A helical surface that mixes greasy side chains with acidic ones poses a chemical problem: a binder has to cover the hydrocarbon without leaving buried carboxylates short of partners. Our site, on a tail assembly chaperone from an unclassified Caudoviricetes phage, was such a surface, and the binder was a nanobody. All the structures and binding outcomes here came from computation, with nothing measured.

The target sequence: MRKIVLGKTPKNFKRQVEVTLPDGEKTKIEISFIYRTRTELAKFFSDINAEIEDSVTGKQIESMADLTSVELDADVETLMQIMDGWNLSVDFNEANVRQFCDELPEASLDIVNNYFLGSRVLRTGN

The starting nanobody: DVQLVESGGGLVQPGGSLRLSCAASGRTSSIYVTGWFRQAPGKAREFVVAIDFRGRIHDAVSLEGRFTISRDNAKNTVYLQINSLRPEDTAVYYCASTDKFVRYLPFLEELYNYWGQGTLVTVSS

In silico complex, binder last:
């Protein structure tokens, strides 16, 4: 039995995350998430949401390409702040995370949603 | 500068189906996400489903896919199809939209800045 010890929270934790591929098929990725307490998570979400809104406001979104750039940058920034590893065959680093977000935008959303809320609250996709 | 008007509510029997409409007018080209919320008597308003400008759908897992959102861009109208209606689905259903960039957590009411007046759905025998 694991004993509960206050004040000694883990640095990270591993979770199997179900993600949606471009064809709608689902698969699982093992993600090492950075641990945040409930209050730290609430602050993180507030900060990231404010930063994204500032980015959109300052860019004067005028095209699909502008929206895609904002989405991609937001996903990369968010994943780099909530994860410190994965079980993919490529190294976990910013360049590979950016490629992941660009190629698999639905999977990126699934990971962020899993981190914040777990898989039981919200489904992405169709 | 965006107005939303819901319609299609009414009295239905358990097991029935209903389609709600949300007609948008004004500066509709600025809408990034449209969603449906509901408020049952004596309860907090809760998220049902949303659709973003790319057509991505986000729904509440607890509703088990009984609620389907669709969009007709030519009519600036978003629809909510409610199937297999149950008495606990009785609520005022609200359409909401935002022109803010909403990538994550579209169930948060604070992200939506345009709201309709609501349409009542009553499920009883």
């Amino acid at each position: 039995m694991r004993k509960i010890v206050l004040g000694k929270t883990p640095k990270n934790f591993k979770r199997q995350v179900e993600v949606t591929l471009p064809d709608g098929e689902k698969t699982k990725i093992e993600i090492s998430f950075i641990y945040r307490t409930r209050t730290e998570l609430a602050k993180f979400f507030s900060d990231i949401n404010a930063e994204i809104e500032d980015s959109v406001t300052g860019k004067q979104i005028e095209s699909m390409a502008d929206l895609t750039s904002v989405e991609l940058d937001a996903d990369v920034e968010t994943l780099m702040q909530i994860m410190d590893g994965w079980n993919l065959s490529v190294d976990f680093n910013e360049a590979n995370v950016r490629q992941f977000c660009d190629e698999l935008p639905e999977a990126s959303l699934d990971i962020v949603n899993n981190y914040f809320l777990g898989s039981r609250v919200l489904r992405t996709g169709n | 500068d965006v107005q939303l008007v819901e319609s299609g509510g009414g009295l239905v029997q358990p097991g029935g189906s209903l389609r709600l409409s949300c007609a948008a007018s004004g500066r509709t080209s600025s809408i990034y996400v449209t969603g449906w919320f509901r408020q049952a008597p004596g309860k907090a308003r809760e998220f049902v489903v949303a659709i973003d400008f790319r057509g991505r759908i986000h729904d509440a897992v607890s509703l088990e896919g009984r609620f389907t959102i669709s969009r007709d861009n030519a009519k600036n109208t978003v629809y909510l199809q409610i199937n297999s209606l149950r008495p606990e689905d009785t609520a005022v259903y609200y359409c909401a939209s935002t022109d803010k960039f909403v990538r994550y957590l579209p169930f948060l009411e604070e992200l939506y800045n345009y709201w309709g007046q609501g349409t009542l759905v009553t499920v009883s025998s």

Numbering ran sequentially along each chain, without an antibody scheme. Each step mutated the nanobody, starting from the best design so far, the baseline.

The first step changed His58 to Met in CDR2 and Phe107 to Trp in CDR3. The histidine had only grazed the target, while the phenylalanine lay against the target's Leu117 and Leu122. Predicted affinity was essentially unchanged, so the baseline stayed. The pose shifted, Met58 found no lasting partner, and Trp107 rested on target Asn113 and Leu117, apparently trading one contact for another.

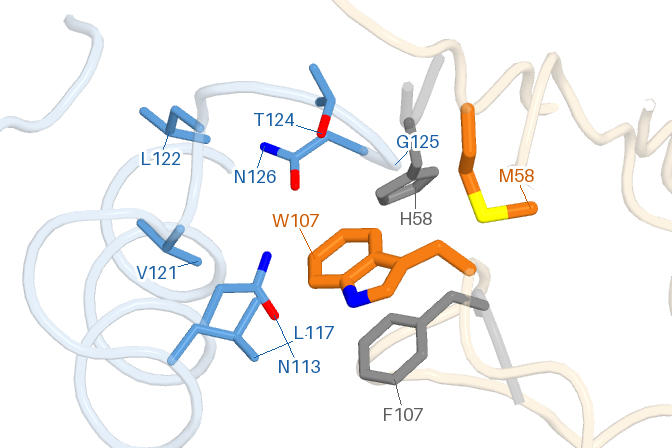
Phe107 to Trp and His58 to Met near target Asn113, Leu117 and Leu122, with old side chains gray, new ones orange and target residues blue. Dashes in these pictures mark polar contacts in a single prediction; only those that persist from model to model count as bonds in the text.

Step two combined Phe53 to Trp, His58 to Leu and Phe101 to Arg. Phe53, in CDR2, had touched target Leu67, and Phe101, in CDR3, target Ile52, Val56, Val70 and Glu71. The variant was inferior by the score and had no reliable pose. A charge among mostly aliphatic neighbors may have been to blame.

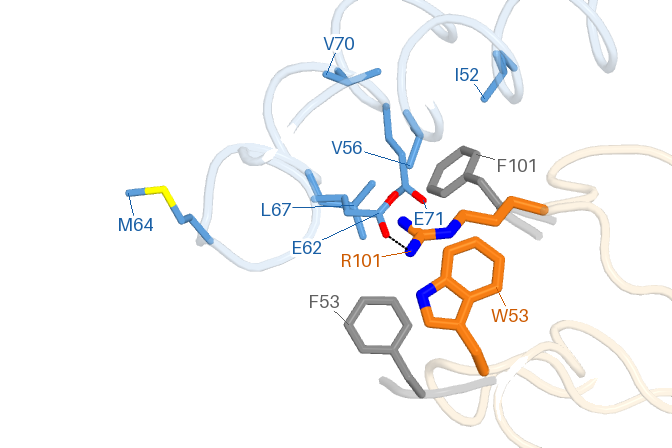
Phe101 to Arg and Phe53 to Trp, with target Ile52, Val56, Leu67 and Glu71.

Next came Lys100 to Arg and Tyr104 to Glu, both in CDR3. The lysine had leaned on target Glu53. The tyrosine had hydrogen-bonded to target Ala74 and Asp75 while packing against Thr78, Leu109 and Val112. Predicted affinity was far lower, and the model could not place the binder confidently. Glutamate would plausibly be repelled by Asp75 and fill the space poorly.

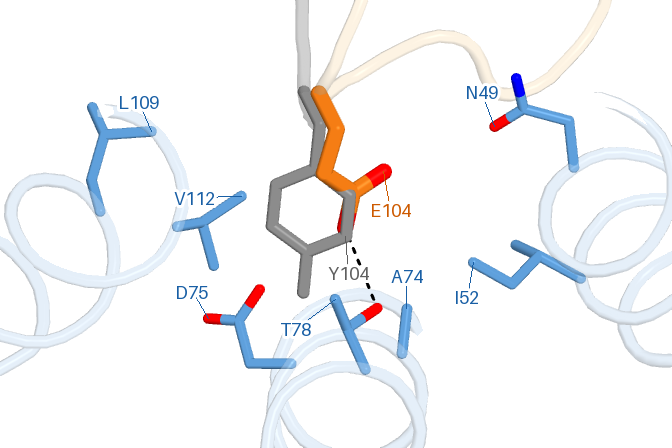
Tyr104 to Glu beside target Ala74, Asp75, Thr78 and Val112.

Step four made Ile57 to Glu, Lys100 to Gly and Arg103 to Ile. Ile57, in CDR2, had formed a backbone hydrogen bond with target Gly125, and Arg103, in CDR3, salt bridges with target Glu71 and Asp75. These mutations were expected to reduce affinity greatly, and the pose became uncertain. Removing positive charges and adding a negative one probably suited this acidic patch badly.

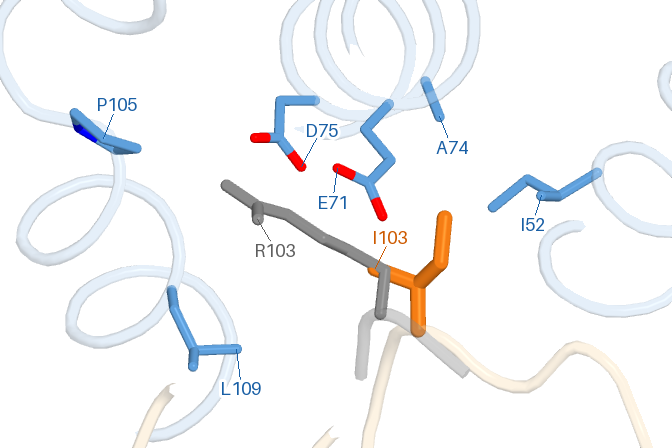
Arg103 to Ile near target Glu71, Asp75 and Leu109.

Step five paired Phe101 to Arg with Tyr104 to Glu, replacing the rings that lay against target Val56 and Val112, respectively. By the score this was far inferior, again without a dependable pose. Both mutations exchanged aromatic packing for charge, though their separate costs were unknown.

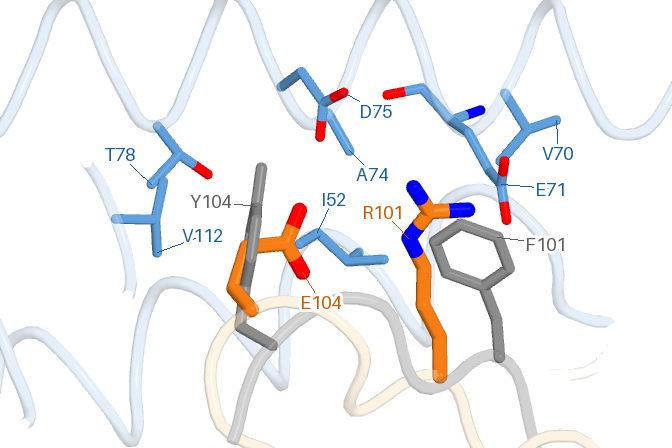
Tyr104 to Glu and Phe101 to Arg among target Ile52, Glu71, Asp75 and Val112.

In step six the mutations were Phe101 to Tyr and Arg103 to Tyr, at two positions that both touched target Glu71. Predicted affinity was higher, and this became the baseline. In a shifted pose, Tyr101 packed on target Ile52, Val56 and Leu67 and hydrogen-bonded to Glu71, while Tyr103 touched Ile52 and Leu109 and hydrogen-bonded to Asp75. The binder's Tyr104 gained a backbone hydrogen bond to target Asn49. Tyrosine seemed to answer both demands of the site, with a ring for the hydrocarbon and a hydroxyl for the acids, but neither mutation was tested alone.

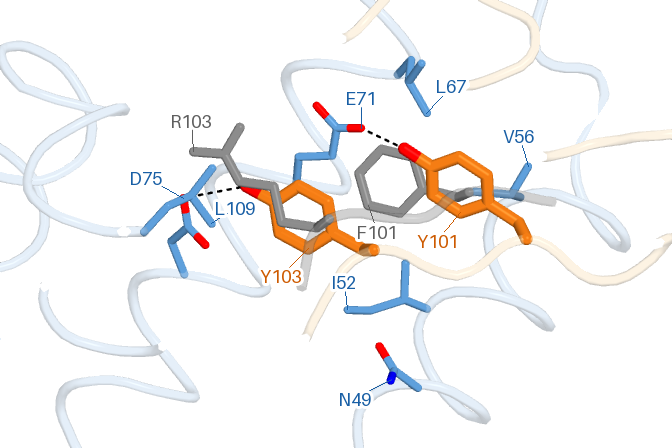
Phe101 to Tyr and Arg103 to Tyr, with target Ile52, Val56, Glu71 and Asp75.

Step seven brought Tyr104 to Met and Leu108 to Ser. Tyr104 now sat in a pocket lined by target Phe45, Ile48, Ile52, Leu109 and Val112, with hydrogen bonds to Ala74, Asp75 and Thr78. Leu108, also in CDR3, touched target Phe116. The pair was expected to reduce affinity sharply, and no trustworthy pose emerged. Methionine presumably could replace neither the ring nor its hydroxyl, and serine offered little to pack.

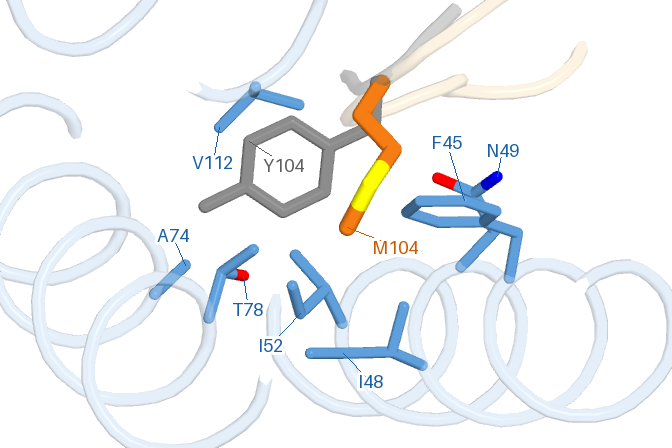
Tyr104 to Met amid target Phe45, Ile48, Ile52 and Thr78.

Step eight tried Phe53 to Tyr at the contact with target Leu67, Tyr104 to Phe in the pocket, and Leu111 to Val at a CDR3 position with no steady partner. Predicted affinity was much lower. Tyr53 added a hydrogen bond to target Glu71, and Val111 stayed clear of the target. Phe104 remained in the pocket but lost the bonds to Ala74, Asp75 and Thr78, suggesting that the hydroxyl mattered.

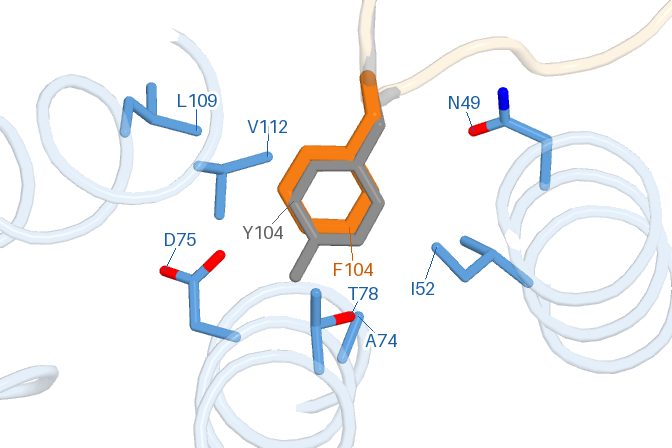
Tyr104 to Phe, with target Ala74, Asp75, Thr78 and Leu109.

Then came Tyr104 to Leu and Leu108 to Ile, again at the pocket and the contact with target Phe116. The score rated this far inferior, and the binder's placement was doubtful. Both replacements were greasy, so hydrophobicity alone appeared insufficient.

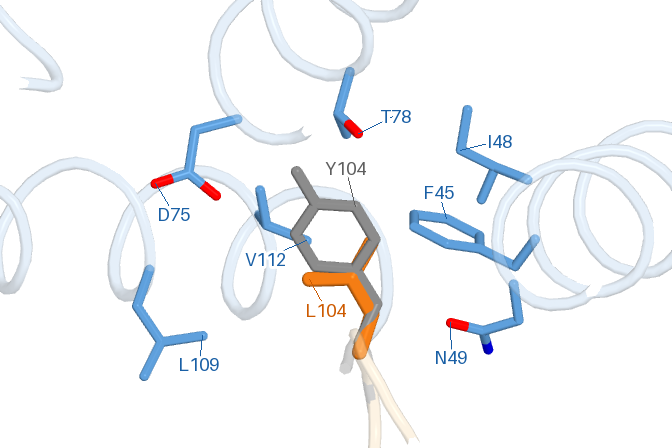
Tyr104 to Leu near target Phe45, Ile48, Asp75 and Val112.

Step ten joined Asp52 to Ser and Arg54 to Lys, in CDR2, with Tyr104 to Arg in the pocket. Asp52 had made no steady contact, and Arg54 had rested on target Met64 and Leu67. A large drop in affinity was predicted, with no convincing pose. Arginine could donate hydrogen bonds, but burying its charge was probably costly.

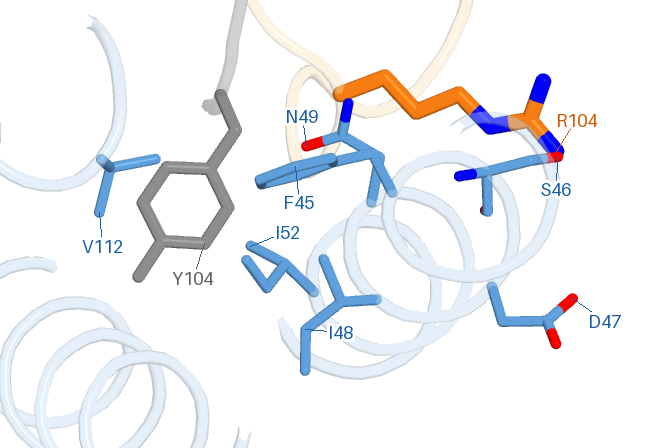
Tyr104 to Arg, laid onto the baseline's pose, near target Phe45, Ile48 and Ile52.

Step eleven made Phe53 to Ser, Tyr103 to Arg and Phe107 to Ala. The old rings had touched, respectively, target Leu67, the acids Glu71 and Asp75, and the patch of Phe116, Leu117 and Leu122. This design was markedly inferior by the score. Arg103 recovered its salt bridges, but Ser53 and Ala107 no longer held the target, making lost hydrophobic packing the likelier cause.

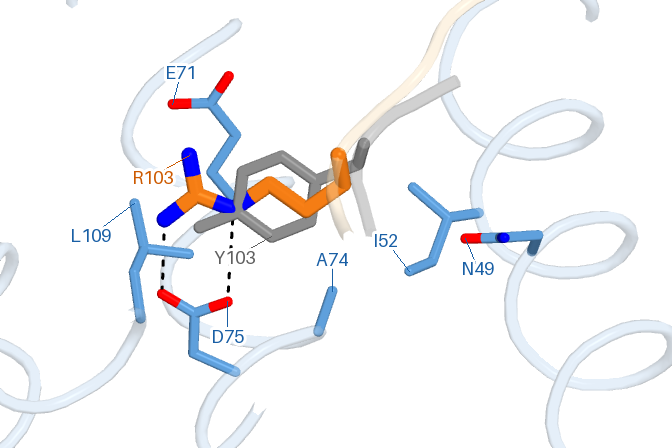
Tyr103 to Arg beside target Ile52, Glu71 and Asp75.

Step twelve took Tyr101 to His and Leu105 to Tyr. The tyrosine had linked target Val56 and Glu71, and the CDR3 leucine had nestled against target Phe45 and Phe116. Predicted affinity fell steeply, and the pose could not be trusted. Histidine may have been too short and polar, or the new tyrosine too bulky.

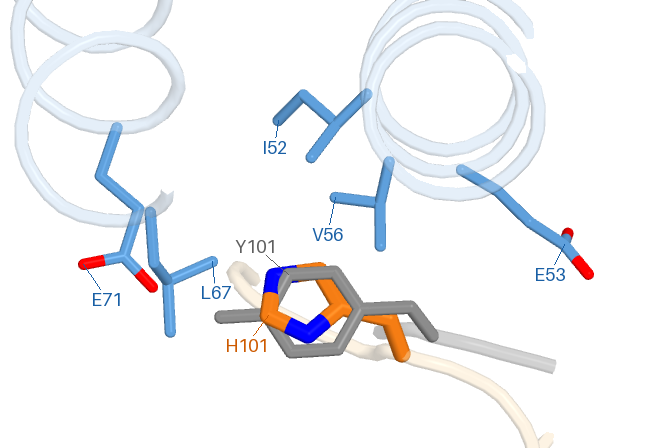
Tyr101 to His, with target Ile52, Val56, Leu67 and Glu71.

In step thirteen, Val102 to Trp, at a CDR3 position that had just brushed target Asn49, accompanied Tyr104 to Phe in the pocket. Together they were expected to reduce affinity severely, and no clear pose resulted. The missing hydroxyl was again a suspect, perhaps compounded by crowding from tryptophan.

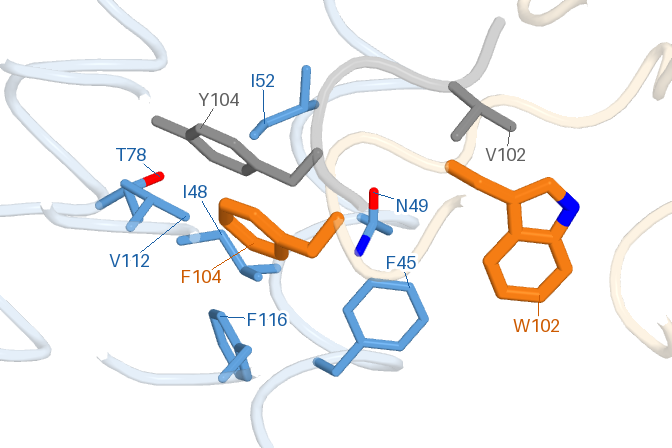
Tyr104 to Phe and Val102 to Trp near target Phe45, Asn49, Ile52 and Thr78.

Step fourteen changed Arg54 to Val, against target Met64 and Leu67, and Pro106 to Leu, in CDR3 and without a steady contact. The result was superior by the score and became the baseline. Val54 kept both neighbors, Leu106 gained none, and a shift in pose brought the binder's Leu105 against target Asn113 and Leu122. Valine may have suited that nonpolar spot better, or removing proline may have let the loop resettle.

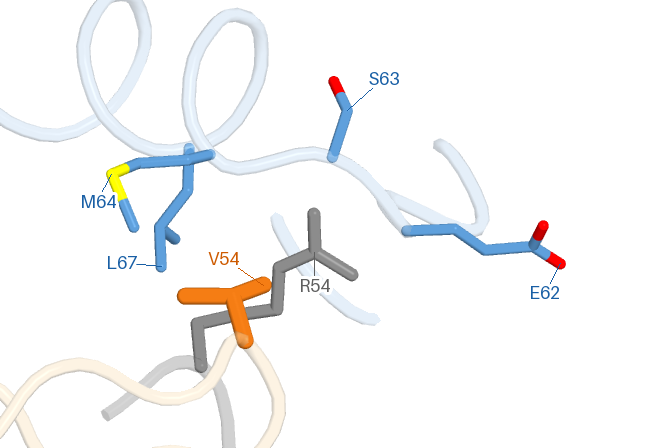
Arg54 to Val beside target Met64 and Leu67.

Step fifteen combined Tyr103 to Arg, Glu110 to Val and Leu111 to Asn, all in CDR3. Tyr103 had hydrogen-bonded to target Asp75, Glu110 had skimmed target Thr124, and Leu111 by now touched target Phe45. The mutations were expected to enhance affinity and were kept. Arg103 formed salt bridges with Glu71 and Asp75 and a backbone hydrogen bond to Asn49, while Val110 and Asn111 made no steady contact. Charge pairing may have helped, with Phe53 and Phe107 intact this time, but the contacts did not reveal what the other mutations contributed.

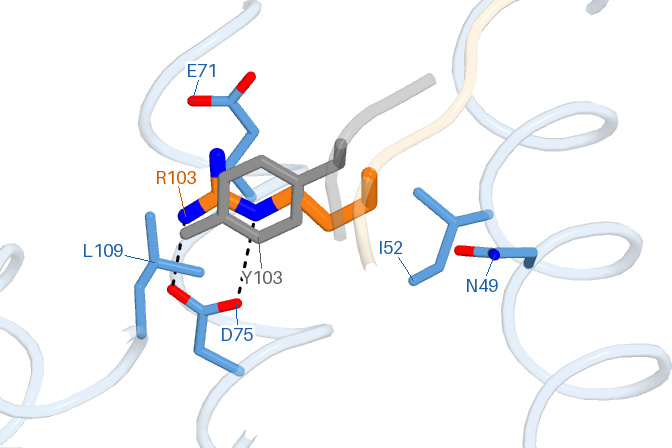
Tyr103 to Arg, with target Asn49, Glu71 and Asp75.

That design was the best overall, far superior to the start by the score, with a confidently modelled interface. It carried Arg54 to Val, Phe101 to Tyr, Pro106 to Leu, Glu110 to Val and Leu111 to Asn, with position 103 back at arginine.

Its sequence: DVQLVESGGGLVQPGGSLRLSCAASGRTSSIYVTGWFRQAPGKAREFVVAIDFVGRIHDAVSLEGRFTISRDNAKNTVYLQINSLRPEDTAVYYCASTDKYVRYLLFLEVNYNYWGQGTLVTVSS

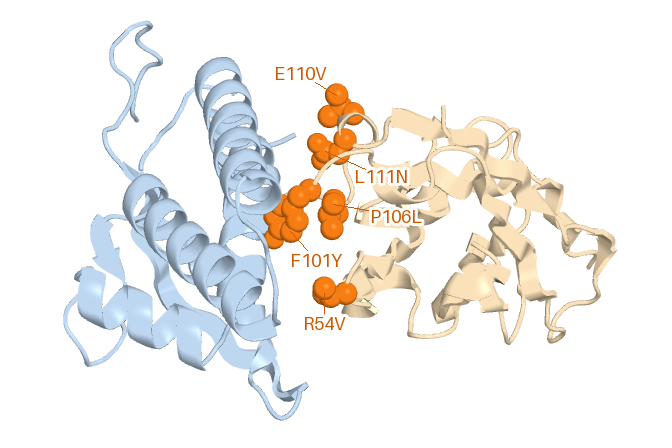
The final complex, with the target pale blue, the binder pale orange and side chains that differ from the start as orange spheres.

So what did this target want? The predictions favored tyrosine at binder position 104, filling the hydrophobic pocket and hydrogen-bonding to target Asp75 and Thr78. Every variant replacing it fared far worse, although each carried other mutations. They favored tyrosine at 101, spanning target Val56 and Glu71, and arginine or tyrosine at 103, facing the acids. Around that core they favored nonpolar side chains: the binder's Phe53 and Val54 at target Leu67, and its Leu105, Phe107 and Leu108 at target Phe116. They argued against charge at 101 or 104, stripping positive charge from the loop without supplying another partner for the acids, and shrinking the flanking aromatic rings.